The target was a bacterial NUDIX domain-containing protein.

Target sequence: MVESAGILVYRSSPLEVLIAHPGGPLWTKRNEGSWSIPKGLIEAGESRIEAARREFVEETGLTLDLDDHSIPLGSIKLKSGKVVFAWAVEADLDVDDASFGTFEMQWPPKSGRLQSFPEIDQLRWVTPETATELLNPAQVALVDRLVAALQR

Starting minibinder sequence: SEEVKIIYELLSPKQIKLLKKIGSKDFMDILISMVEMFKRAATKSKRKQNKVIEYYYDRVESLPDEEMEVARYLLKRLMKKYFGIDDPVND

The two are predicted to dock like this:
Amino acid sequence: MVESAGILVYRSSPLEVLIAHPGGPLWTKRNEGSWSIPKGLIEAGESRIEAARREFVEETGLTLDLDDHSIPLGSIKLKSGKVVFAWAVEADLDVDDASFGTFEMQWPPKSGRLQSFPEIDQLRWVTPETATELLNPAQVALVDRLVAALQR
Amino acid sequence: SEEVKIIYELLSPKQIKLLKKIGSKDFMDILISMVEMFKRAATKSKRKQNKVIEYYYDRVESLPDEEMEVARYLLKRLMKKYFGIDDPVND
Repeated sequence: MVESAGILVYRSSPLEVLIAHPGGPLWTKRNEGSWSIPKGLIEAGESRIEAARREFVEETGLTLDLDDHSIPLGSIKLKSGKVVFAWAVEADLDVDDASFGTFEMQWPPKSGRLQSFPEIDQLRWVTPETATELLNPAQVALVDRLVAALQR
Repeated sequence: SEEVKIIYELLSPKQIKLLKKIGSKDFMDILISMVEMFKRAATKSKRKQNKVIEYYYDRVESLPDEEMEVARYLLKRLMKKYFGIDDPVND
């Protein structure tokens, strides 16, 4: 089973969440339904929350203090069958400090030309309403669970 | 091309029928690029292979239902073929 872990970073007054847009030429013009929380595959010997922290730093270049204040959001299942485990963490991060990792792919297809693209090409603070429009539909539940948890 | 041959080799007859029904050059380009990235990552570290897997799982989720069906099937077959990872495809 393919399992990933991720972090939904939020800040208050007003409530906003931090979401990422996928990089690469095949997704440059895709917007609604394409965004994601920062996340990645859980490696052998790694706990779910350790993977979430590691992937957040690797993808965004930003650091988080994952102390006792994280909110478990449970899991979601993608249509592909991948499971995502998530935590919410309160932090007021400056997205201008982000440093995105890159990947290489042959582009255009069959061209033989190897090009470098960012893994994430945008990182945005958005309201829950905007997150619902932009996120992959399976991930919207994570925002709903955060909102519910904060209202308690 | 070699990538197109791999696509047809790995897809089931059902998925080939769907691929032909879709008939989109943009979608075929996605599949070709996916094969190329898996081939390229086959000799890389586990960490880099995981990045390729994560990249495509997320992007497959944003595709229309028929494209998603074909792409997720191919994705799982490429994981097996190039990374030796079993993630069964449900029929």

All structures and binding effects described here were predicted by computation; none was measured in a laboratory.

The first design carried Arg72His in the binder's fifth helix, where arginine had hydrogen-bonded to the backbone of target Lys79 and rested against Ser80. In the prediction, the mutant looked no better or worse than its parent, the best design so far. Histidine kept the Ser80 contact without the hydrogen bond, suggesting that the bond contributed little. The starting sequence remained the parent.

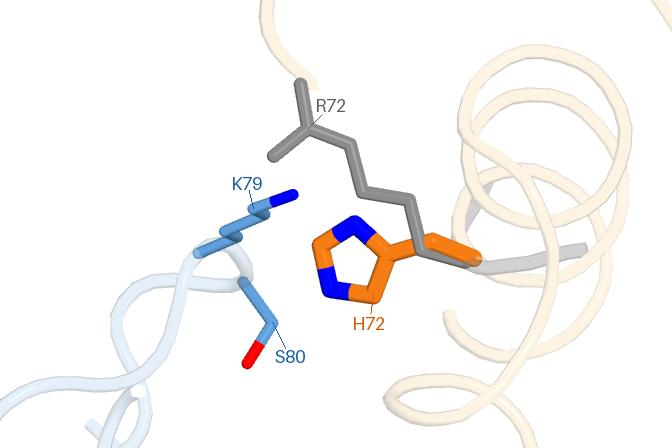
Arg72His beside target Lys79 and Ser80, with the old side chain in gray, the new one in orange and target residues in blue. Here and below, any dashes link polar atoms that lie close in one sampled model; the text goes by what most predictions agree on, which may be fewer bonds.

Arg47Glu and Asn50Tyr came together in the fourth helix. Arg47 had formed salt bridges with target Glu43 and Glu58, while Asn50 had touched target Leu41. Per the model, binding moved downward relative to the parent. Glu47 found no lasting partner, and Tyr50 only grazed Leu41. Placing an acid near two target glutamates was a plausible cause, although neither replacement was tested alone.

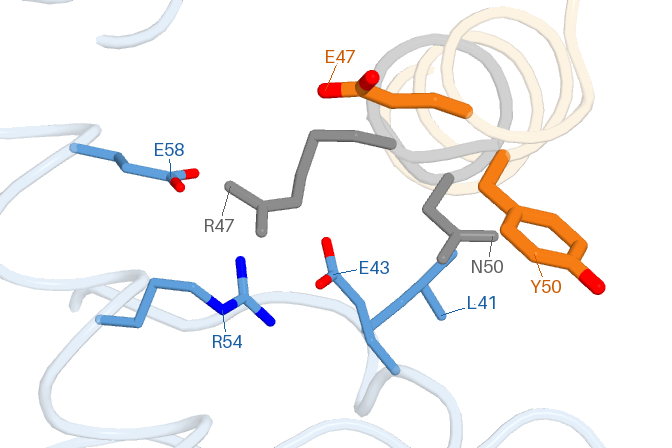
Arg47Glu and Asn50Tyr with target Leu41, Glu43, Arg54 and Glu58.

The next design paired Glu61Asp in the fourth helix with Met68Asp in the fifth. Glu61 had lain against target Leu78 and Lys79 and hydrogen-bonded to Lys79 and Ser80; Met68 had also touched Lys79. The prediction for this pair was essentially flat binding. Asp61 exchanged the Ser80 bonds for one to target Asn136, and Asp68 formed a salt bridge with Lys79, so gains may have balanced losses.

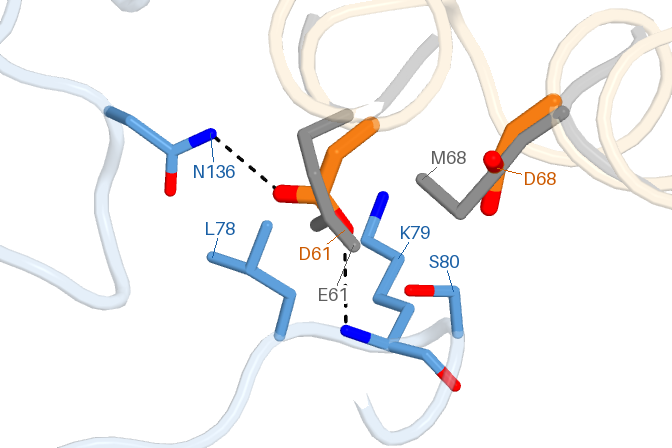
Glu61Asp and Met68Asp with target Leu78, Lys79, Ser80 and Asn136.

Met68Asp, beside target Lys79, was then combined with Met37Asp in the third helix, where methionine had nestled against target Phe103 and Met105. As modelled, this mutant looked like a step backward. Asp68 again paired with Lys79, but Asp37 scarcely reached target Met105 and Gln106. Since Asp68 had been tolerated in the preceding design, suspicion fell on position 37, where a charge had replaced a hydrophobic contact.

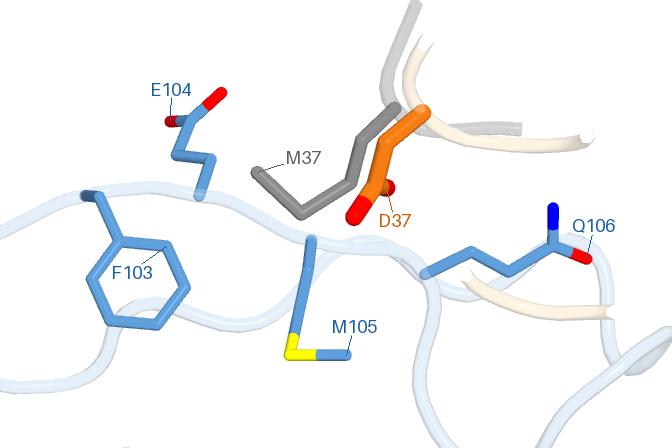
Met37Asp facing target Phe103, Glu104, Met105 and Gln106.

Arg40Asn shortened a third-helix side chain that had leaned on target Leu114. Computed binding moved neither up nor down appreciably. Asparagine only brushed the leucine, which suggested that close contact there was dispensable.

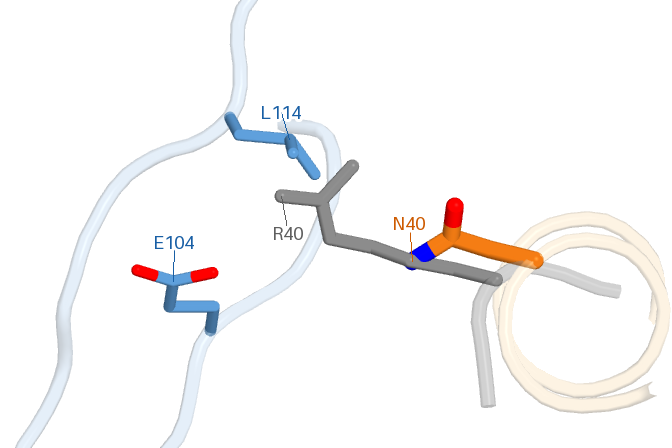
Arg40Asn near target Glu104 and Leu114.

Glu54Asp and Glu61His altered two acids of the fourth helix. Glu54 had formed salt bridges with target Lys39 and Lys82, hydrogen-bonded to Ser4 and lain against Gly40 and Leu41; Glu61 had held the target segment from Leu78 to Ser80. Here the prediction was that binding went down. His61 preserved most of the old contacts. Asp54 kept both salt bridges, but lost the Ser4 bond and sat near the like charge of target Glu59. The shorter acid may have fitted less well, though the histidine could have shared the blame.

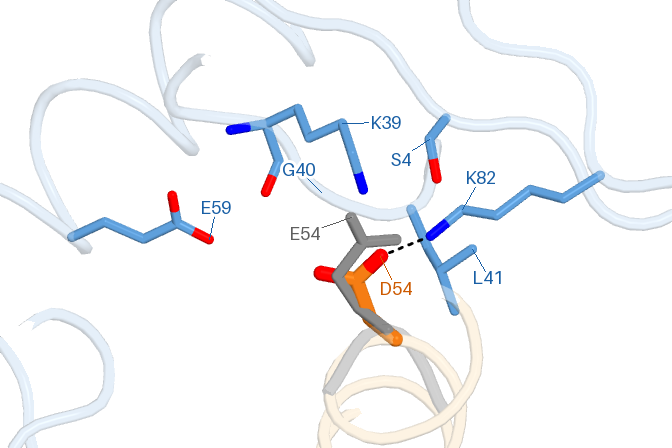
Glu54Asp among target Ser4, Lys39, Gly40, Leu41, Glu59 and Lys82.

Glu36Asn in the third helix accompanied Ile53Trp in the fourth. Glu36 had touched target Gln106 and hydrogen-bonded to the backbone of Lys110, and Ile53 had rested on target Leu41. The mutant looked like a setback in the prediction. Asn36 bonded to Gln106 instead of Lys110. Trp53 reached target Val2 as well as Leu41, while binder Tyr57 lost its own contact with Val2. The bulky ring may have displaced its neighbor, but the two replacements could not be separated.

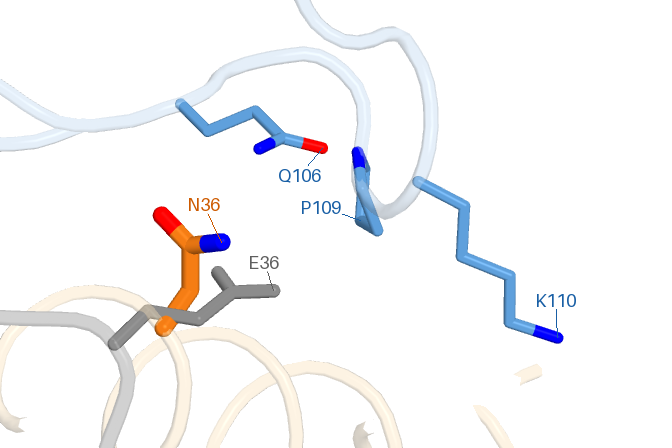
Glu36Asn beside target Gln106, Pro109 and Lys110.

Ser62Thr added a methyl group to a fourth-helix residue that had hydrogen-bonded to target Trp27 and touched Ser34. According to the model, binding stayed about level with the parent. Threonine kept both interactions and also lay against Trp27, so the retained hydroxyl probably did much the same job.

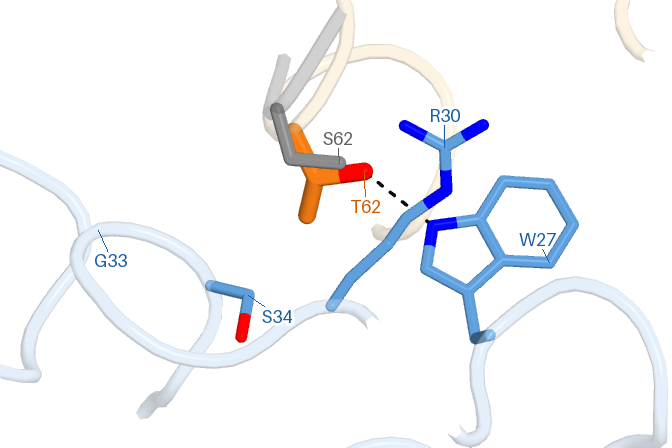
Ser62Thr with target Trp27, Arg30, Gly33 and Ser34.

Lys51Arg in the fourth helix and Asp87Glu in a loop both preserved charge. Lys51 had paired with target Glu55 and Glu58, whereas Asp87 had hardly reached target Met1 and Val2. The computed verdict was little change in binding. Arg51 added a salt bridge to target Glu119 but approached the positive Arg54, and Glu87 bonded to the backbone of Met1 and touched Val2. Repulsion and the cost of shedding water may have offset these additions.

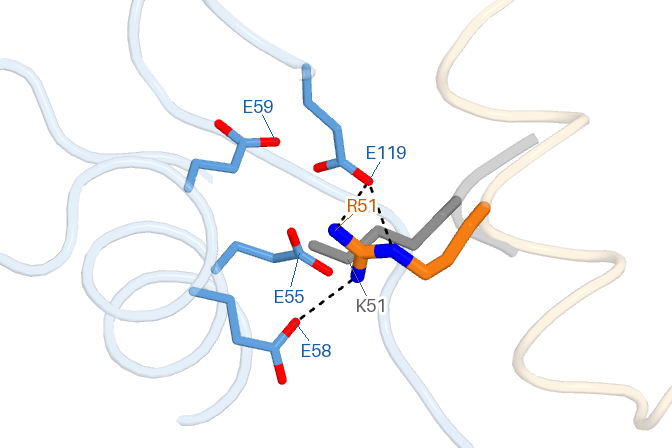
Lys51Arg among target Glu55, Glu58, Glu59 and Glu119.

Ser1Tyr changed the binder's first residue, which had grazed target Lys110, and Glu54Trp changed the acid that bridged target Lys39 and Lys82. In the model, this mutant looked like a large step backward. Tyr1 settled against Lys110, but Trp54 retained only contact with target Leu41, and binder Arg47 lost its salt bridge to target Glu58. The likeliest explanation was that a large neutral ring could not satisfy the two lysines.

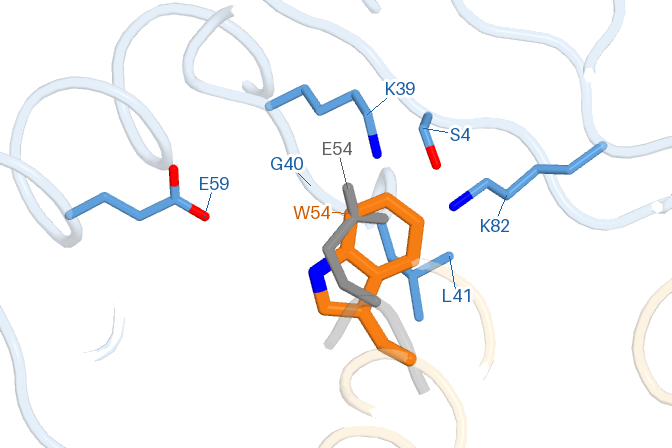
Glu54Trp with target Ser4, Lys39, Gly40, Leu41, Glu59 and Lys82.

Asp26Glu lengthened a third-helix residue with no persistent target contact, and Met68Phe put an aromatic ring where methionine had touched target Lys79. Per the model, binding moved upward. Glu26 reached target Arg30 to form a salt bridge, and Phe68 covered both Lys79 and Ser80, although binder Asp65 lost its pairing with Lys79. Either the longer reach or the broader packing could have been responsible. Both replacements were carried forward in the new parent.

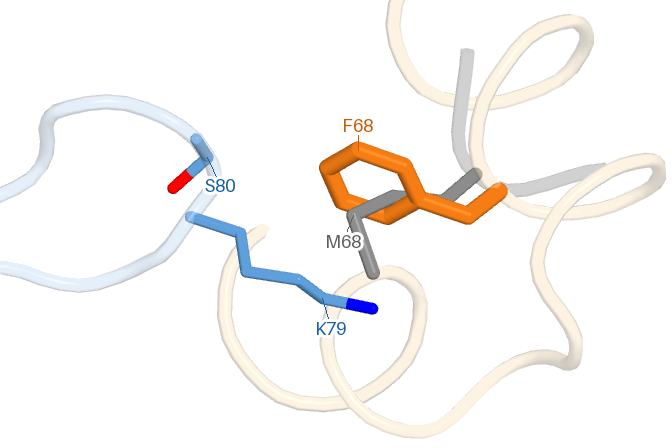
Met68Phe beside target Lys79 and Ser80.

Arg40Leu and Glu54Thr were made on this background. Arg40 had touched target Leu114 and, in this parent, bonded to the backbone of Glu104; Glu54 had still engaged target Ser4, Lys39 and Lys82. The prediction was that binding fell sharply. Leu40 kept only the Leu114 contact, and Thr54 made neither the salt bridges nor the hydrogen bond. Given the earlier tolerance at position 40, loss of the acid seemed the more probable cause.

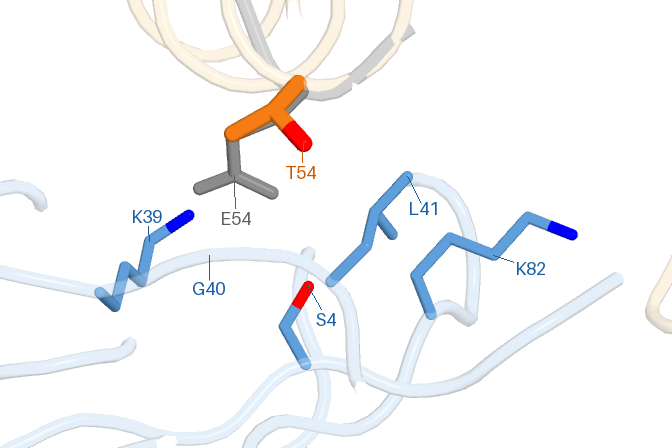
Glu54Thr with target Ser4, Lys39, Gly40, Leu41 and Lys82.

Glu54Arg, made alone, reversed the charge facing target Lys39 and Lys82. The mutant looked like a weaker binder in the prediction. Arginine gave up the lysines and target Ser4, pairing instead with target Glu55 and Glu59. This design isolated position 54 and suggested that the new salt bridges repaid only part of what was lost.

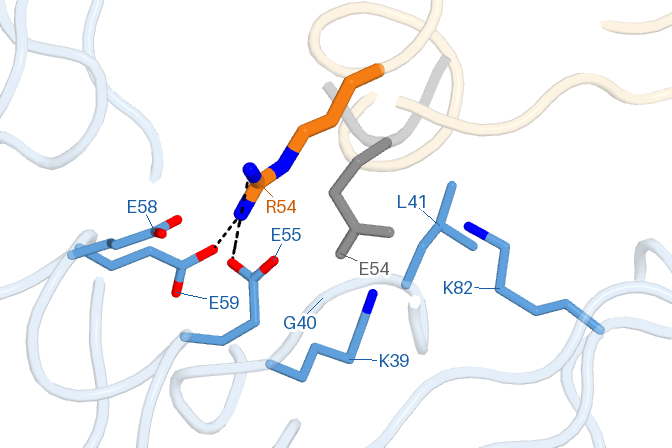
Glu54Arg among target Lys39, Glu55, Glu58, Glu59 and Lys82.

Lys51Ala and Arg59Glu removed two positive charges from the fourth helix. Lys51 had paired with target Glu55 and Glu58, close to Arg54. Arg59 had lain against target Pro22 and Trp27 and bonded to the backbones of Gly23 and Glu119. Modelled binding showed no clear movement either way. Ala51 made no stable contact, while the binder's new Glu59 touched target Leu26 and took over from binder Glu26 as the partner of target Arg30. The new contacts may have compensated, or the old ones may have been worth little.

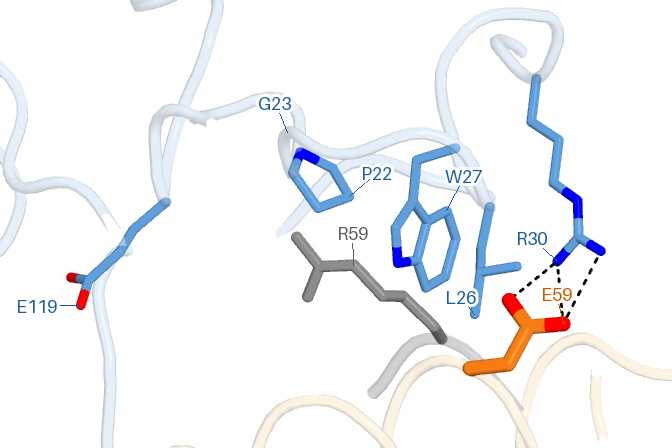
Arg59Glu with target Pro22, Gly23, Leu26, Trp27, Arg30 and Glu119.

Asp29Gln changed a third-helix residue resting on target Pro109, and Pro88Tyr changed a loop residue with no regular target partner. The call from the model was flat binding. Gln29 still rested on Pro109 and Tyr88 remained unengaged, consistent with neither replacement altering much at the interface.

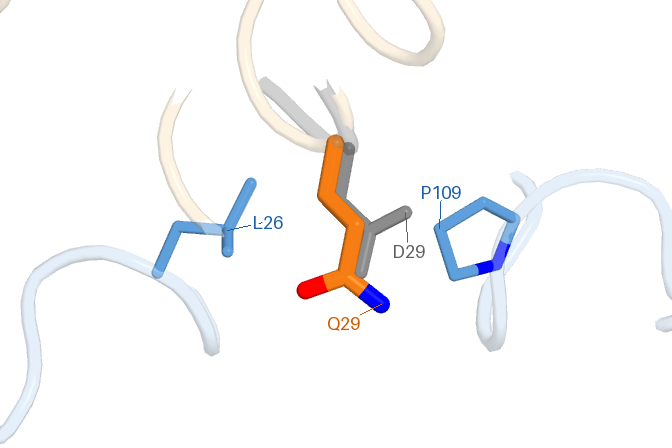
Asp29Gln near target Leu26 and Pro109.

Arg72Asp in the fifth helix was combined with Asp87Val in the loop near the binder's end. In this parent, neither old residue had held a steady contact with the target. As predicted by the model, the mutant looked like an improvement. Asp72 touched target Ser80 and Val87 skimmed target Val2; elsewhere, binder Glu36 bonded to target Gln106 and binder Lys51 paired with target Glu119. Removing a positive charge near target Lys79 might have helped, but the modest local contacts did not clearly explain the gain. Both replacements joined the parent.

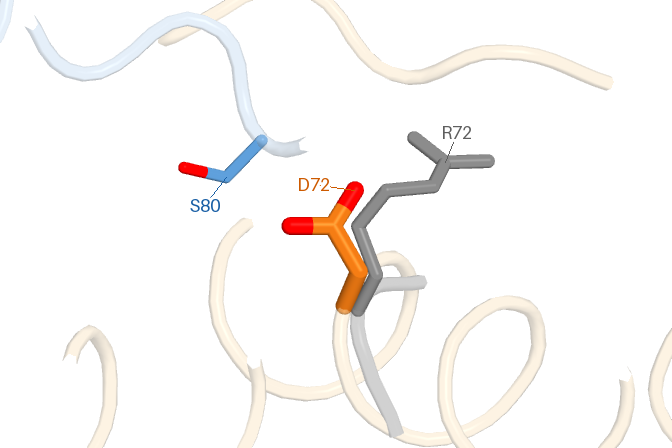
Arg72Asp beside target Ser80.

Ser33Ala and Glu54Pro followed. Ser33, in the third helix, had lightly touched target Leu26 and several residues from Met105 to Pro109, while Glu54 had maintained its network with target Ser4, Lys39 and Lys82. Computed binding moved steeply downward from the parent. Ala33 remained a marginal contact, and Pro54 touched only target Leu41. Proline removed the charge and may also have distorted the fourth helix, making it the likelier cause.

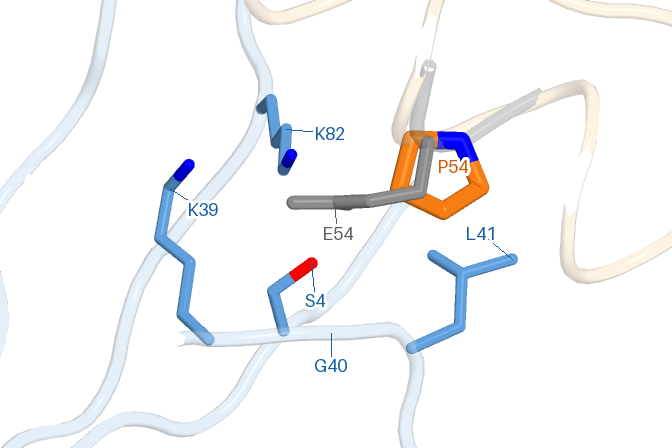
Glu54Pro with target Ser4, Lys39, Gly40, Leu41 and Lys82.

Arg59Leu placed a hydrophobic side chain where arginine had met target Pro22 and Trp27 and bonded to the backbones of Gly23 and Glu119. The prediction for this replacement was that binding went up. Leucine settled against target Leu26, Trp27 and Arg30, while binder Ile30 withdrew from Leu26 and Trp27 and binder Glu26 lost its salt bridge. This largely nonpolar patch probably suited leucine, which costs less to bury than a charged group; glutamate here, alongside Lys51Ala, had brought no gain. The replacement was kept.

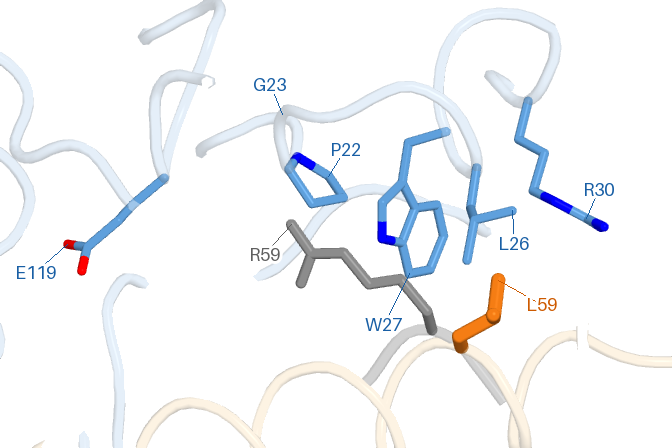
Arg59Leu with target Pro22, Gly23, Leu26, Trp27, Arg30 and Glu119.

The best design overall thus carried Asp26Glu, Arg59Leu, Met68Phe, Arg72Asp and Asp87Val. It was predicted to bind far better than the starting sequence, and its interface was modelled with confidence.

Final sequence: SEEVKIIYELLSPKQIKLLKKIGSKEFMDILISMVEMFKRAATKSKRKQNKVIEYYYDLVESLPDEEFEVADYLLKRLMKKYFGIDVPVND

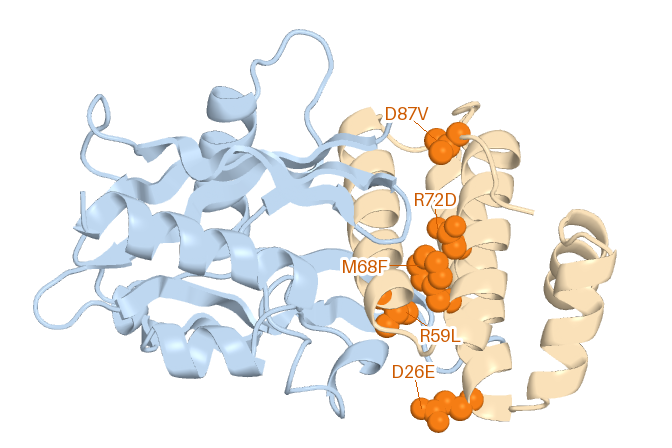
The whole final complex, with the target in pale blue, the binder in pale orange and side chains that differ from the start as orange spheres.

Taken together, the predictions favored a binder whose fourth helix presented glutamate at position 54 to target Ser4, Lys39 and Lys82, with binder Asp58 sharing the lysines. They also favored leucine at position 59 against target Leu26 and Trp27. Evidence from paired replacements, and therefore less certain, supported methionine at 37 beside target Met105, arginine at 47 near target Glu43 and Glu58, and phenylalanine at 68 and aspartate at 72 along the target loop bearing Lys79 and Ser80. Binder positions 29, 40, 51 and 62 accepted changes with little net effect, and an extra salt bridge did not reliably improve predicted binding.

The predictions argued against acids at binder positions 37 and 47, and possibly against a bulky ring at 53, although each was tested only alongside another change. Above all, they argued against replacing Glu54: every design that did so fared worse, even the one that kept its charge.